Binder variants against an mRNA interferase

The binder covers a patch of an mRNA interferase made of a helix, the loop that follows it at the end of the chain, and a neighboring stretch of loop and strand. The binder itself is a helical miniprotein of 89 residues.

Target sequence: MKSKTFSNIREIKRGQIYMVNFDPTVGHEIKKTRPAVVIQNDLGNRFSSTTIVAAVTGNGKKFKKAPVCVLIAKDTTKLKKESIILLNQIRTIDKQRLTHFIDILPELTMKELNIQLKISLDLE

Starting binder sequence: SDEEEAAMEALAKRILRIVARAVARDVQRGEKTFEDAEREGNRKLRRISLQHGISEEIIQEQEARFPAFMKEFKASGGGNAPELIAKLQ

The two are predicted to dock like this:
């Protein structure tokens, strides 16, 4: 039944960090199972079979100069190292791609993400 | 080129308005004082502008506008944010 599959997933909320299986992908899309931050509003998270995420990488050196990224400082979450949220790698995904919960972004990081997301998407 | 400079100026103005709106929201929600919000807003404006490749000249032009916005916002008791932000063109 549907409920067995979905009962293994905690209630998804904006700002939560999950390991996400992005495969299969095409071209320069982010690949593999990686951390990601939920950025969809919580009404959508509650009532849709899909959510929207932004990929996270620990390879800050490669992405440090990317104009649309947000730093997650070391030791502010359960991520093991300093990480970067890639706001040019956002994706609508089926909730089944979420494999396990990691942590919740600090409030200050969420505020920065909201600013940068608006810039990335040409919003105000 | 002139088109590239105009695009960079337009982006800088949009960043200024986004930061101003975020600062106003923090104050209106009681999360920050006007002084703390101004200081943090100044830092965000410069940091984010540099991150997006905006030239130092354009950054300085937008930075000069932020104290005036904060002064008027504070004088209004935090009540006129949408009108004041609309003037940051």
């Amino acid at each position: 039944m549907k409920s067995k599959t979905f009962s293994n997933i905690r209630e998804i909320k904006r700002g939560q960090i999950y390991m996400v299986n992005f495969d299969p992908t095409v071209g320069h899309e982010i690949k593999k199972t990686r951390p990601a931050v939920v950025i969809q509003n919580d009404l959508g998270n509650r009532f849709s079979s899909t959510t929207i995420v932004a990929a996270v990488t620990g390879n800050g050196k490669k992405f440090k100069k990317a104009p649309v990224c947000v730093l997650i400082a070391k030791d502010t979450t359960k991520l093991k190292k300093e990480s970067i949220i890639l706001l040019n790698q956002i994706r609508t995904i089926d909730k089944q791609r979420l494999t396990h919960f990691i942590d919740i972004l600090p409030e200050l990081t969420m505020k920065e993400l909201n600013i940068q997301l608006k810039i990335s998407l040409d919003l105000e | 080129s002139d088109e590239e400079e105009a695009a960079m100026e337009a982006l800088a103005k949009r960043i200024l308005r986004i930061v101003a709106r975020a600062v106003a929201r923090d104050v209106q929600r009681g999360e920050k004082t006007f002084e703390d919000a101004e200081r943090e807003g100044n830092r965000k404006l410069r940091r984010i502008s540099l991150q997006h490749g905006i030239s130092e000249e354009i950054i300085q032009e937008q930075e000069a506008r932020f104290p005036a916005f904060m002064k008027e916002f504070k004088a209004s008791g935090g009540g006129n944010a949408p009108e004041l932000i609309a003037k940051l063109q």

All structures and binding effects here are computed rather than measured, so they may be mistaken. Every mutation is in the binder, and each variant is compared with its parent, the best design up to that point.

1. Arg17 to Asp and Gln51 to Arg replace a salt bridge to the target's Glu124 and hydrogen bonds to its Gln116 and the backbone of Pro67 and Cys69. Is this variant predicted to bind more poorly than the starting design? Yes, and the start remains the parent. No reliable binding arrangement emerges, so repulsion between Asp17 and the target's Glu124 is only one possible cause.

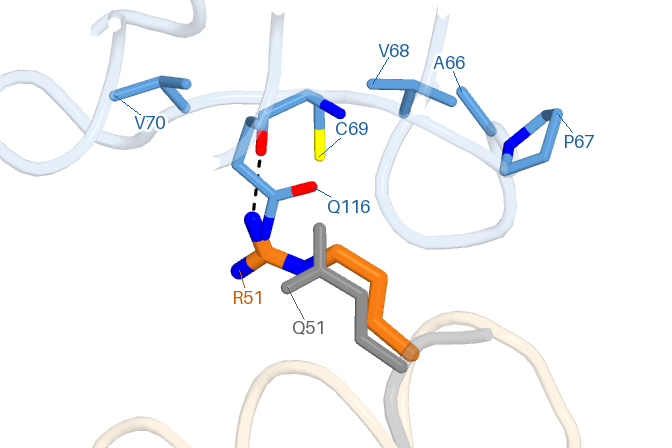
Gln51 to Arg, with the old side chain in gray, the new in orange, and target residues including Pro67, Cys69 and Gln116 in blue. These views use one predicted model apiece and draw its polar contacts as dashes; some don't hold up in repeat predictions, and the text doesn't count them.

2. Ala22 to Met enlarges a residue resting on the target's Ile115, and Asp26 to Lys reverses a charge paired with its Lys111. Is predicted binding up, down or flat? Down, so the parent stays. The binder cannot be placed with confidence, though crowding and charge repulsion are both plausible.

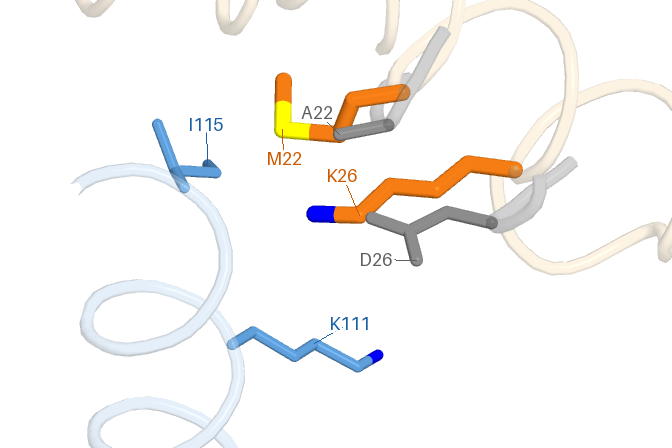
Ala22 to Met and Asp26 to Lys, beside the target's Lys111 and Ile115.

3. Arg43 to Ile changes a residue on the binder's second helix that has no lasting contact with the target. Is this predicted to improve on the parent? Yes, and the variant becomes the new parent. Isoleucine makes no consistent contact either, so the contacts leave the gain unexplained.

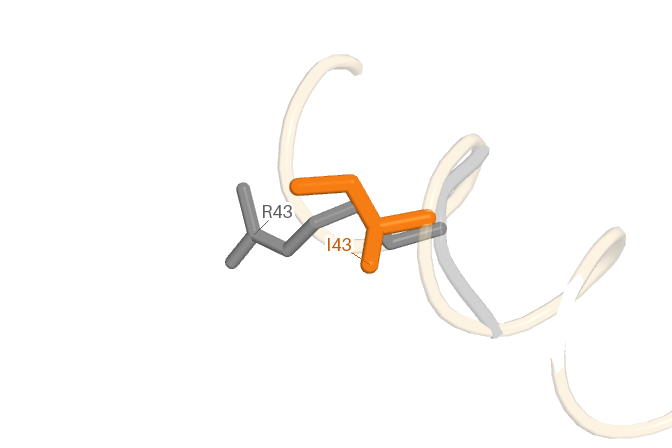
Arg43 to Ile, with no target residue close enough to be drawn.

4. Ile15 to Leu reshapes a side chain on the first helix that lies against the target's Ile119. Which way is affinity expected to shift? Downward, and Ile15 is kept. The complex has no dependable predicted arrangement. Since the two side chains are alike in size and hydrophobicity, their branching may be what matters.

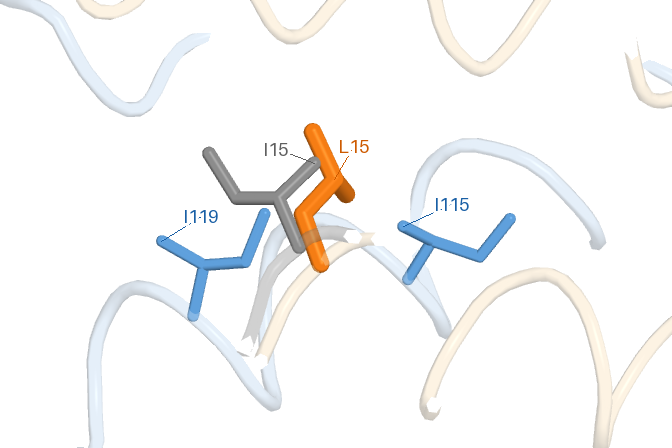
Ile15 to Leu, near the target's Ile115 and Ile119.

5. Arg14 to Lys comes with Lys44 to Leu. Arg14 forms a salt bridge with the target's Asp122 and touches its Glu124, while Lys44 leans on its Ile115. Is the pair predicted to weaken binding? No, predicted binding is far stronger, and both mutations carry forward. Lys14 keeps the bridge, and Leu44 nestles among the target's Leu108, Lys111, Glu112 and Ile115. The binder's Lys32 also gains a bridge to the target's Glu107. Broader nonpolar packing is a likely reason, although neither mutation is tested alone.

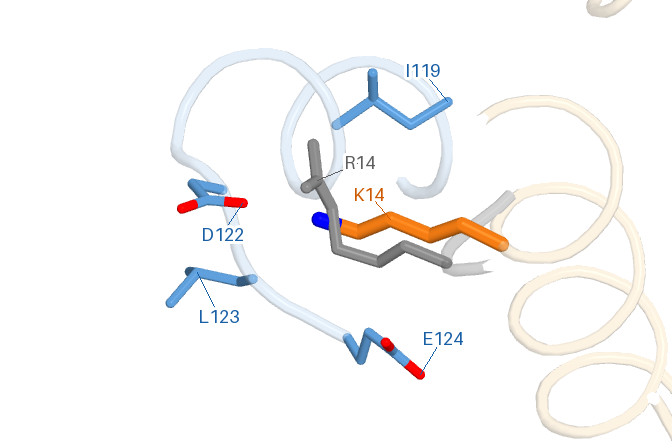
Arg14 to Lys, with the target's Ile119, Asp122, Leu123 and Glu124.

6. Ile18 to Arg puts a charge where the first helix meets the target's Ile115, Lys118 and Glu124. Does modelled binding rise, fall or hold? It falls, and the parent stands. Arg18 reaches the target's Ile115, Ile119 and Leu123 backbone, but the binder's Arg17 loses its salt bridge. A long, charged side chain probably suits this partly hydrophobic spot poorly.

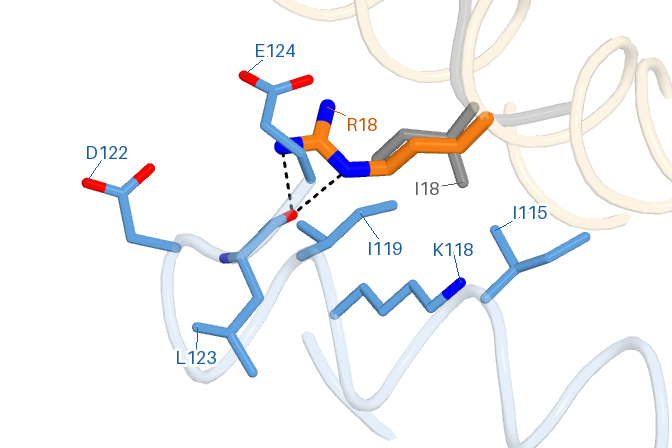
Ile18 to Arg, among the target's Ile115, Lys118, Ile119, Leu123 and Glu124.

7. Glu40 to Leu removes an acid on the second helix that touches the target's Leu108 and Lys111 and sits near its like-charged Glu107. Is an improvement predicted? No, the two are roughly equal, and Glu40 stays. Leu40 touches only the target's Lys111, so lost packing may offset any relief from repulsion.

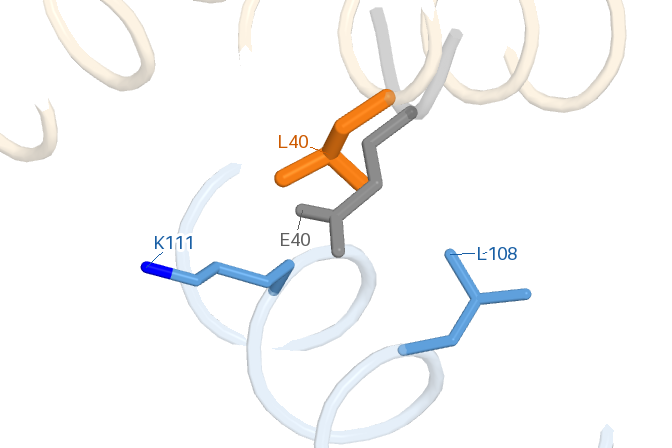
Glu40 to Leu, beside the target's Leu108 and Lys111.

8. Asp26 to Pro alters a salt-bridge partner of the target's Lys111, and Leu44 to Lys alters the residue seated among its Leu108, Lys111, Glu112 and Ile115. In which direction should predicted affinity move? Sharply downward, so neither is kept. Pro26 makes no lasting contact, and Lys44 only grazes the target's Ile115. The lost bridge, the lost packing and proline's tendency to disturb helices could all contribute.

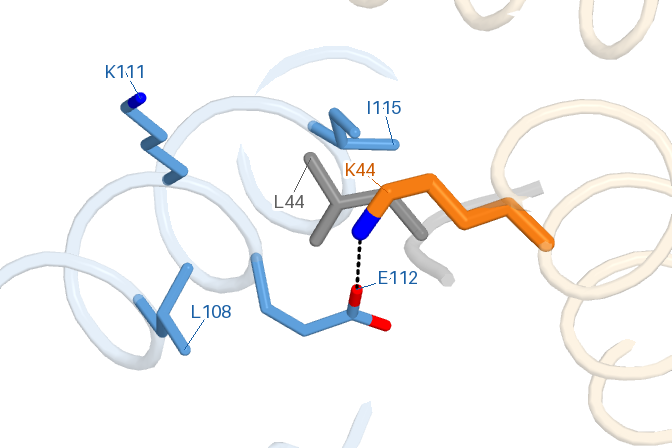
Leu44 to Lys, facing the target's Leu108, Lys111, Glu112 and Ile115.

9. Ile18 to Ala trims a side chain touching the target's Ile115, Lys118 and Glu124, while Leu44 to Phe enlarges the one seated on the target's helix. Is binding expected to be poorer than the parent's? Yes, and the variant is set aside. Phe44 keeps leucine's partners, whereas Ala18 touches only the target's Ile119. Reduced packing at position 18 may be responsible, but an awkward fit of the ring cannot be excluded.

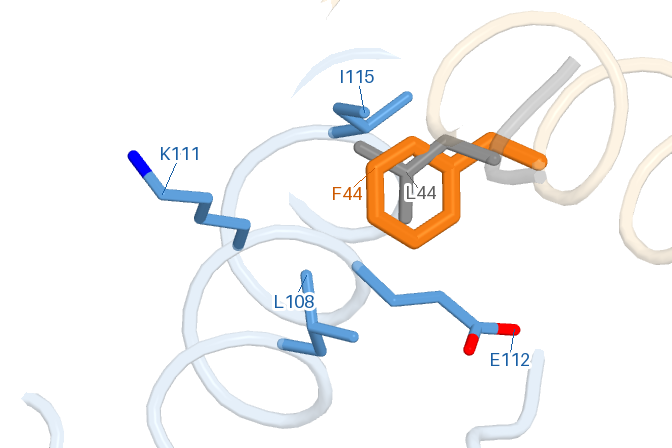
Leu44 to Phe, facing the target's Leu108, Lys111, Glu112 and Ile115.

10. His52 to Asn changes a residue on the second helix that touches the target's Val68 and hydrogen-bonds to its Gln116. Up, down or flat for predicted binding? Flat, and the parent is retained. Asn52 keeps the hydrogen bond without the Val68 contact, which suggests that the ring is dispensable.

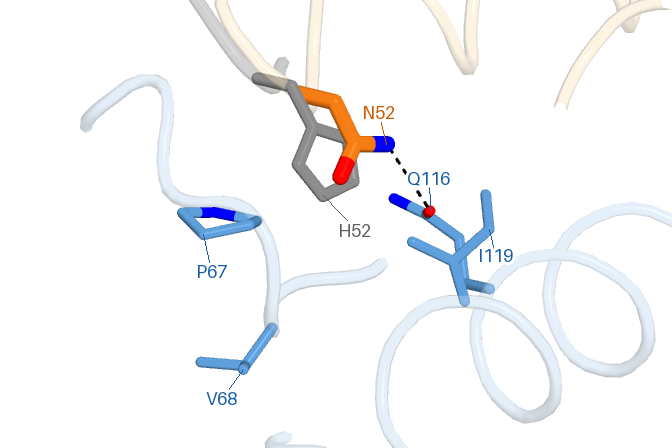
His52 to Asn, near the target's Pro67, Val68, Gln116 and Ile119.

11. Lys14 to Glu reverses a charge that pairs with the target's Asp122 and lies against its Glu124. Does the prediction favor this variant over the parent? No, it is a large step backward, and Lys14 stays. Glu14 now faces the like charge of Asp122, and the binder's Arg17 loses its bridge to Glu124. Repulsion from the target's acidic tail is the likely cause.

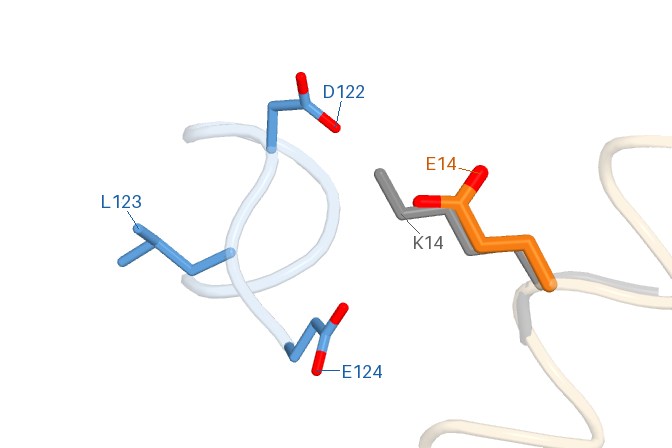
Lys14 to Glu, beside the target's Asp122, Leu123 and Glu124.

12. Arg17 to His changes a salt-bridge partner of the target's Glu124, and Leu44 to Glu adds a charge where leucine meets its Leu108, Lys111, Glu112 and Ile115. Where does computed affinity go? Far downward, leaving the parent in place. His17 has no stable contact, and Glu44 sits close to the target's Glu112. Repulsion in place of packing probably adds to the loss of the bridge.

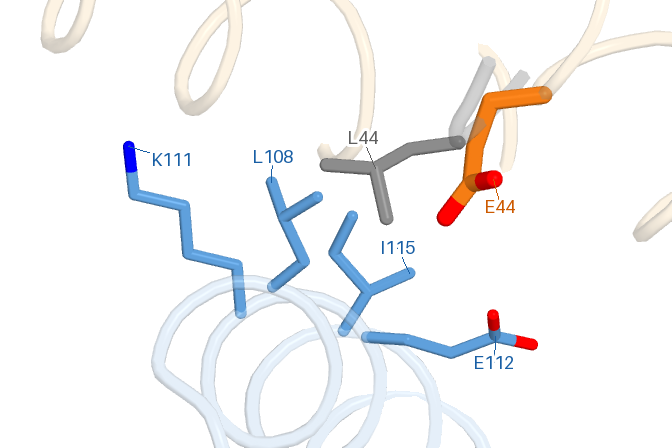
Leu44 to Glu, facing the target's Leu108, Lys111, Glu112 and Ile115.

13. Leu44 to Lys, at that same site on the target's helix, accompanies His52 to Tyr, where histidine contacts the target's Val68 and Gln116. Is weaker binding predicted? Yes, much weaker, and both are dropped. Tyr52 keeps the hydrogen bond and touches the target's Pro67 and Ile119, while Lys44 retains only Ile115. Each variant that swaps Leu44 for a charged residue has fared much worse, which points to that position, though each carries another mutation.

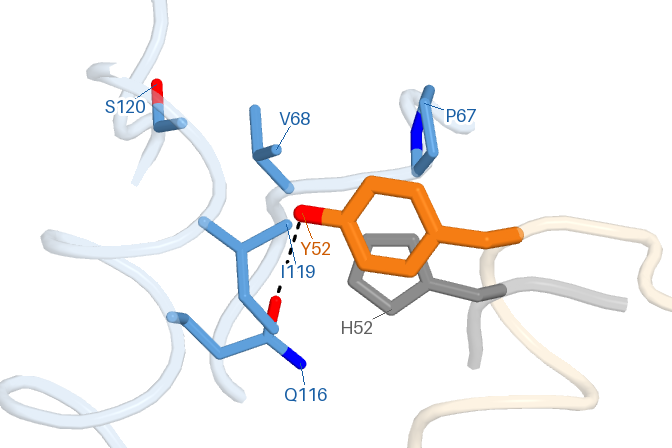
His52 to Tyr, near the target's Pro67, Val68, Gln116 and Ile119.

14. Lys14 to Tyr and Gln51 to Val replace a salt bridge to the target's Asp122 and a hydrogen bond to its Gln116. Is modelled binding higher, lower or level? Far lower, so the parent holds. Tyr14 finds the target's Ile119 and Leu123 backbone, and Val51 meets its Phe63. These contacts apparently fail to make up for the polar ones lost, which include the bridge from the binder's Arg17.

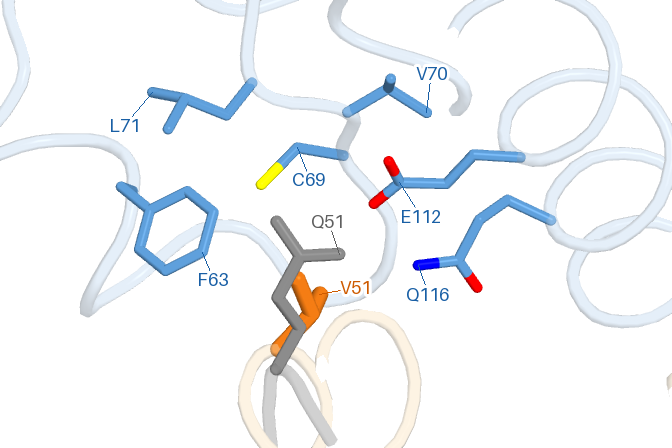
Gln51 to Val, with target residues including Phe63, Cys69 and Gln116.

15. Arg21 to Gln changes a residue held to the target's Glu124 by a salt bridge and a backbone hydrogen bond, and Lys32 to Leu changes a loop residue paired with its Glu107. Is the result a predicted improvement? No, a step backward, and neither carries forward. Gln21 merely brushes the target's Lys118 and Glu124, as Leu32 does its Lys111. Losing either charge pair could account for the decline.

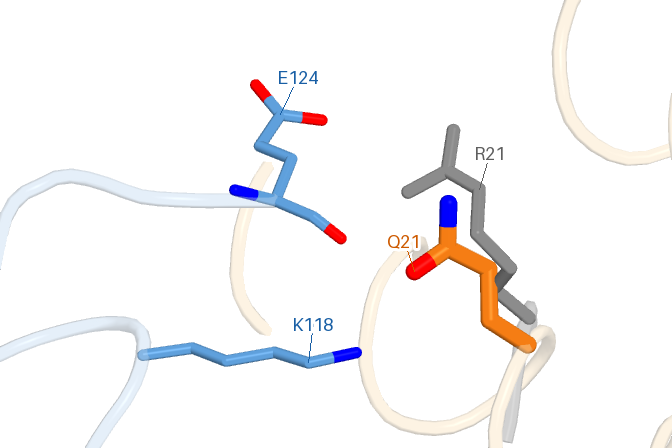
Arg21 to Gln, beside the target's Lys118 and Glu124.

16. Ile18 to Leu reshapes the contact with the target's Ile115, Lys118 and Glu124, while Ile43 to Tyr enlarges a residue that in this parent touches its Leu108. Which way does predicted affinity move? Upward, and this variant becomes the parent. Leu18 keeps the old partners and adds the target's Ile119, and Tyr43 stays on Leu108, although the binder's Arg21 loses its salt bridge. A better hydrophobic fit at either position may explain the gain.

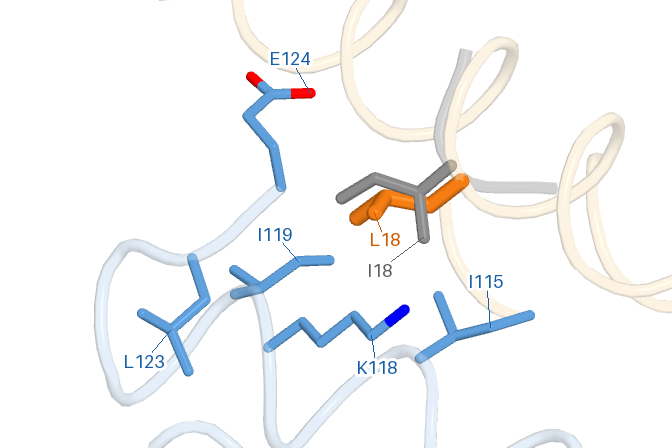
Ile18 to Leu, among the target's Ile115, Lys118, Ile119 and Glu124.

17. Glu40 to Asp shortens a side chain that now touches the target's Leu108 and pairs with its Lys111, and Glu83 to Ala changes a fourth-helix residue with no regular target contact. Is this variant predicted to bind less well? No, predicted binding is comparable, and the parent stays. Asp40 keeps the Leu108 contact without the bridge, and Ala83 gains no partner, suggesting that this bridge adds little.

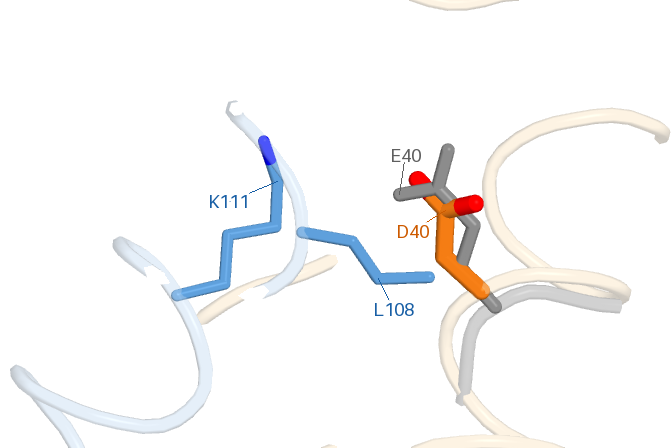
Glu40 to Asp, beside the target's Leu108 and Lys111.

The best design overall is variant 16, which differs from the start by Arg14 to Lys, Ile18 to Leu, Arg43 to Tyr and Lys44 to Leu. It is predicted to bind far better than the start, and its interface is modelled with confidence.

Its sequence: SDEEEAAMEALAKKILRLVARAVARDVQRGEKTFEDAEREGNYLLRRISLQHGISEEIIQEQEARFPAFMKEFKASGGGNAPELIAKLQ

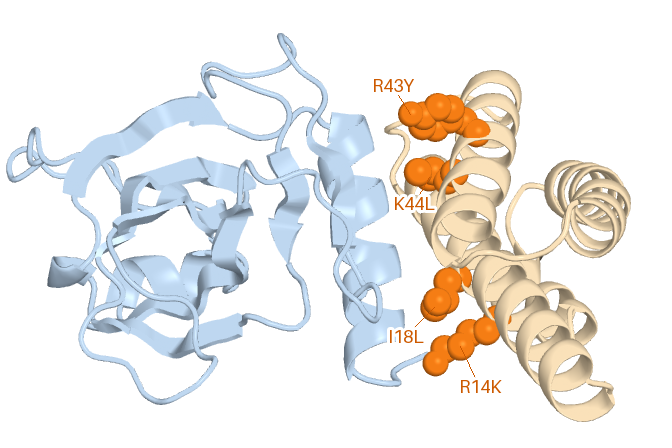
The whole final complex, with the target in pale blue, the binder in pale orange and the side chains that differ from the start as orange spheres.

The predictions favor a binder that lays nonpolar side chains along the target's helix. Leu44 and Tyr43 cover the area around the target's Leu108, while Ile15, Leu18, Ala22 and Ile48 cover its Ile115 and Ile119. Shape seems to count as well, since position 15 prefers isoleucine to leucine.

Around this core, the predictions favor complementary polar groups. The binder's Lys14 and Arg17 offer positive charges to the target's Asp122 and Glu124, and its Asp26 and Lys32 pair with the target's Lys111 and Glu107. The binder's Gln51 and His52 hydrogen-bond to the target's Gln116. Several of these roles rest only on modelled contacts or paired mutations. Position 40 tolerates leucine or aspartate, and position 52 tolerates asparagine. The changes most clearly disfavored are an acid at position 14, arginine at position 18 and, judging from paired mutations, either charge at position 44.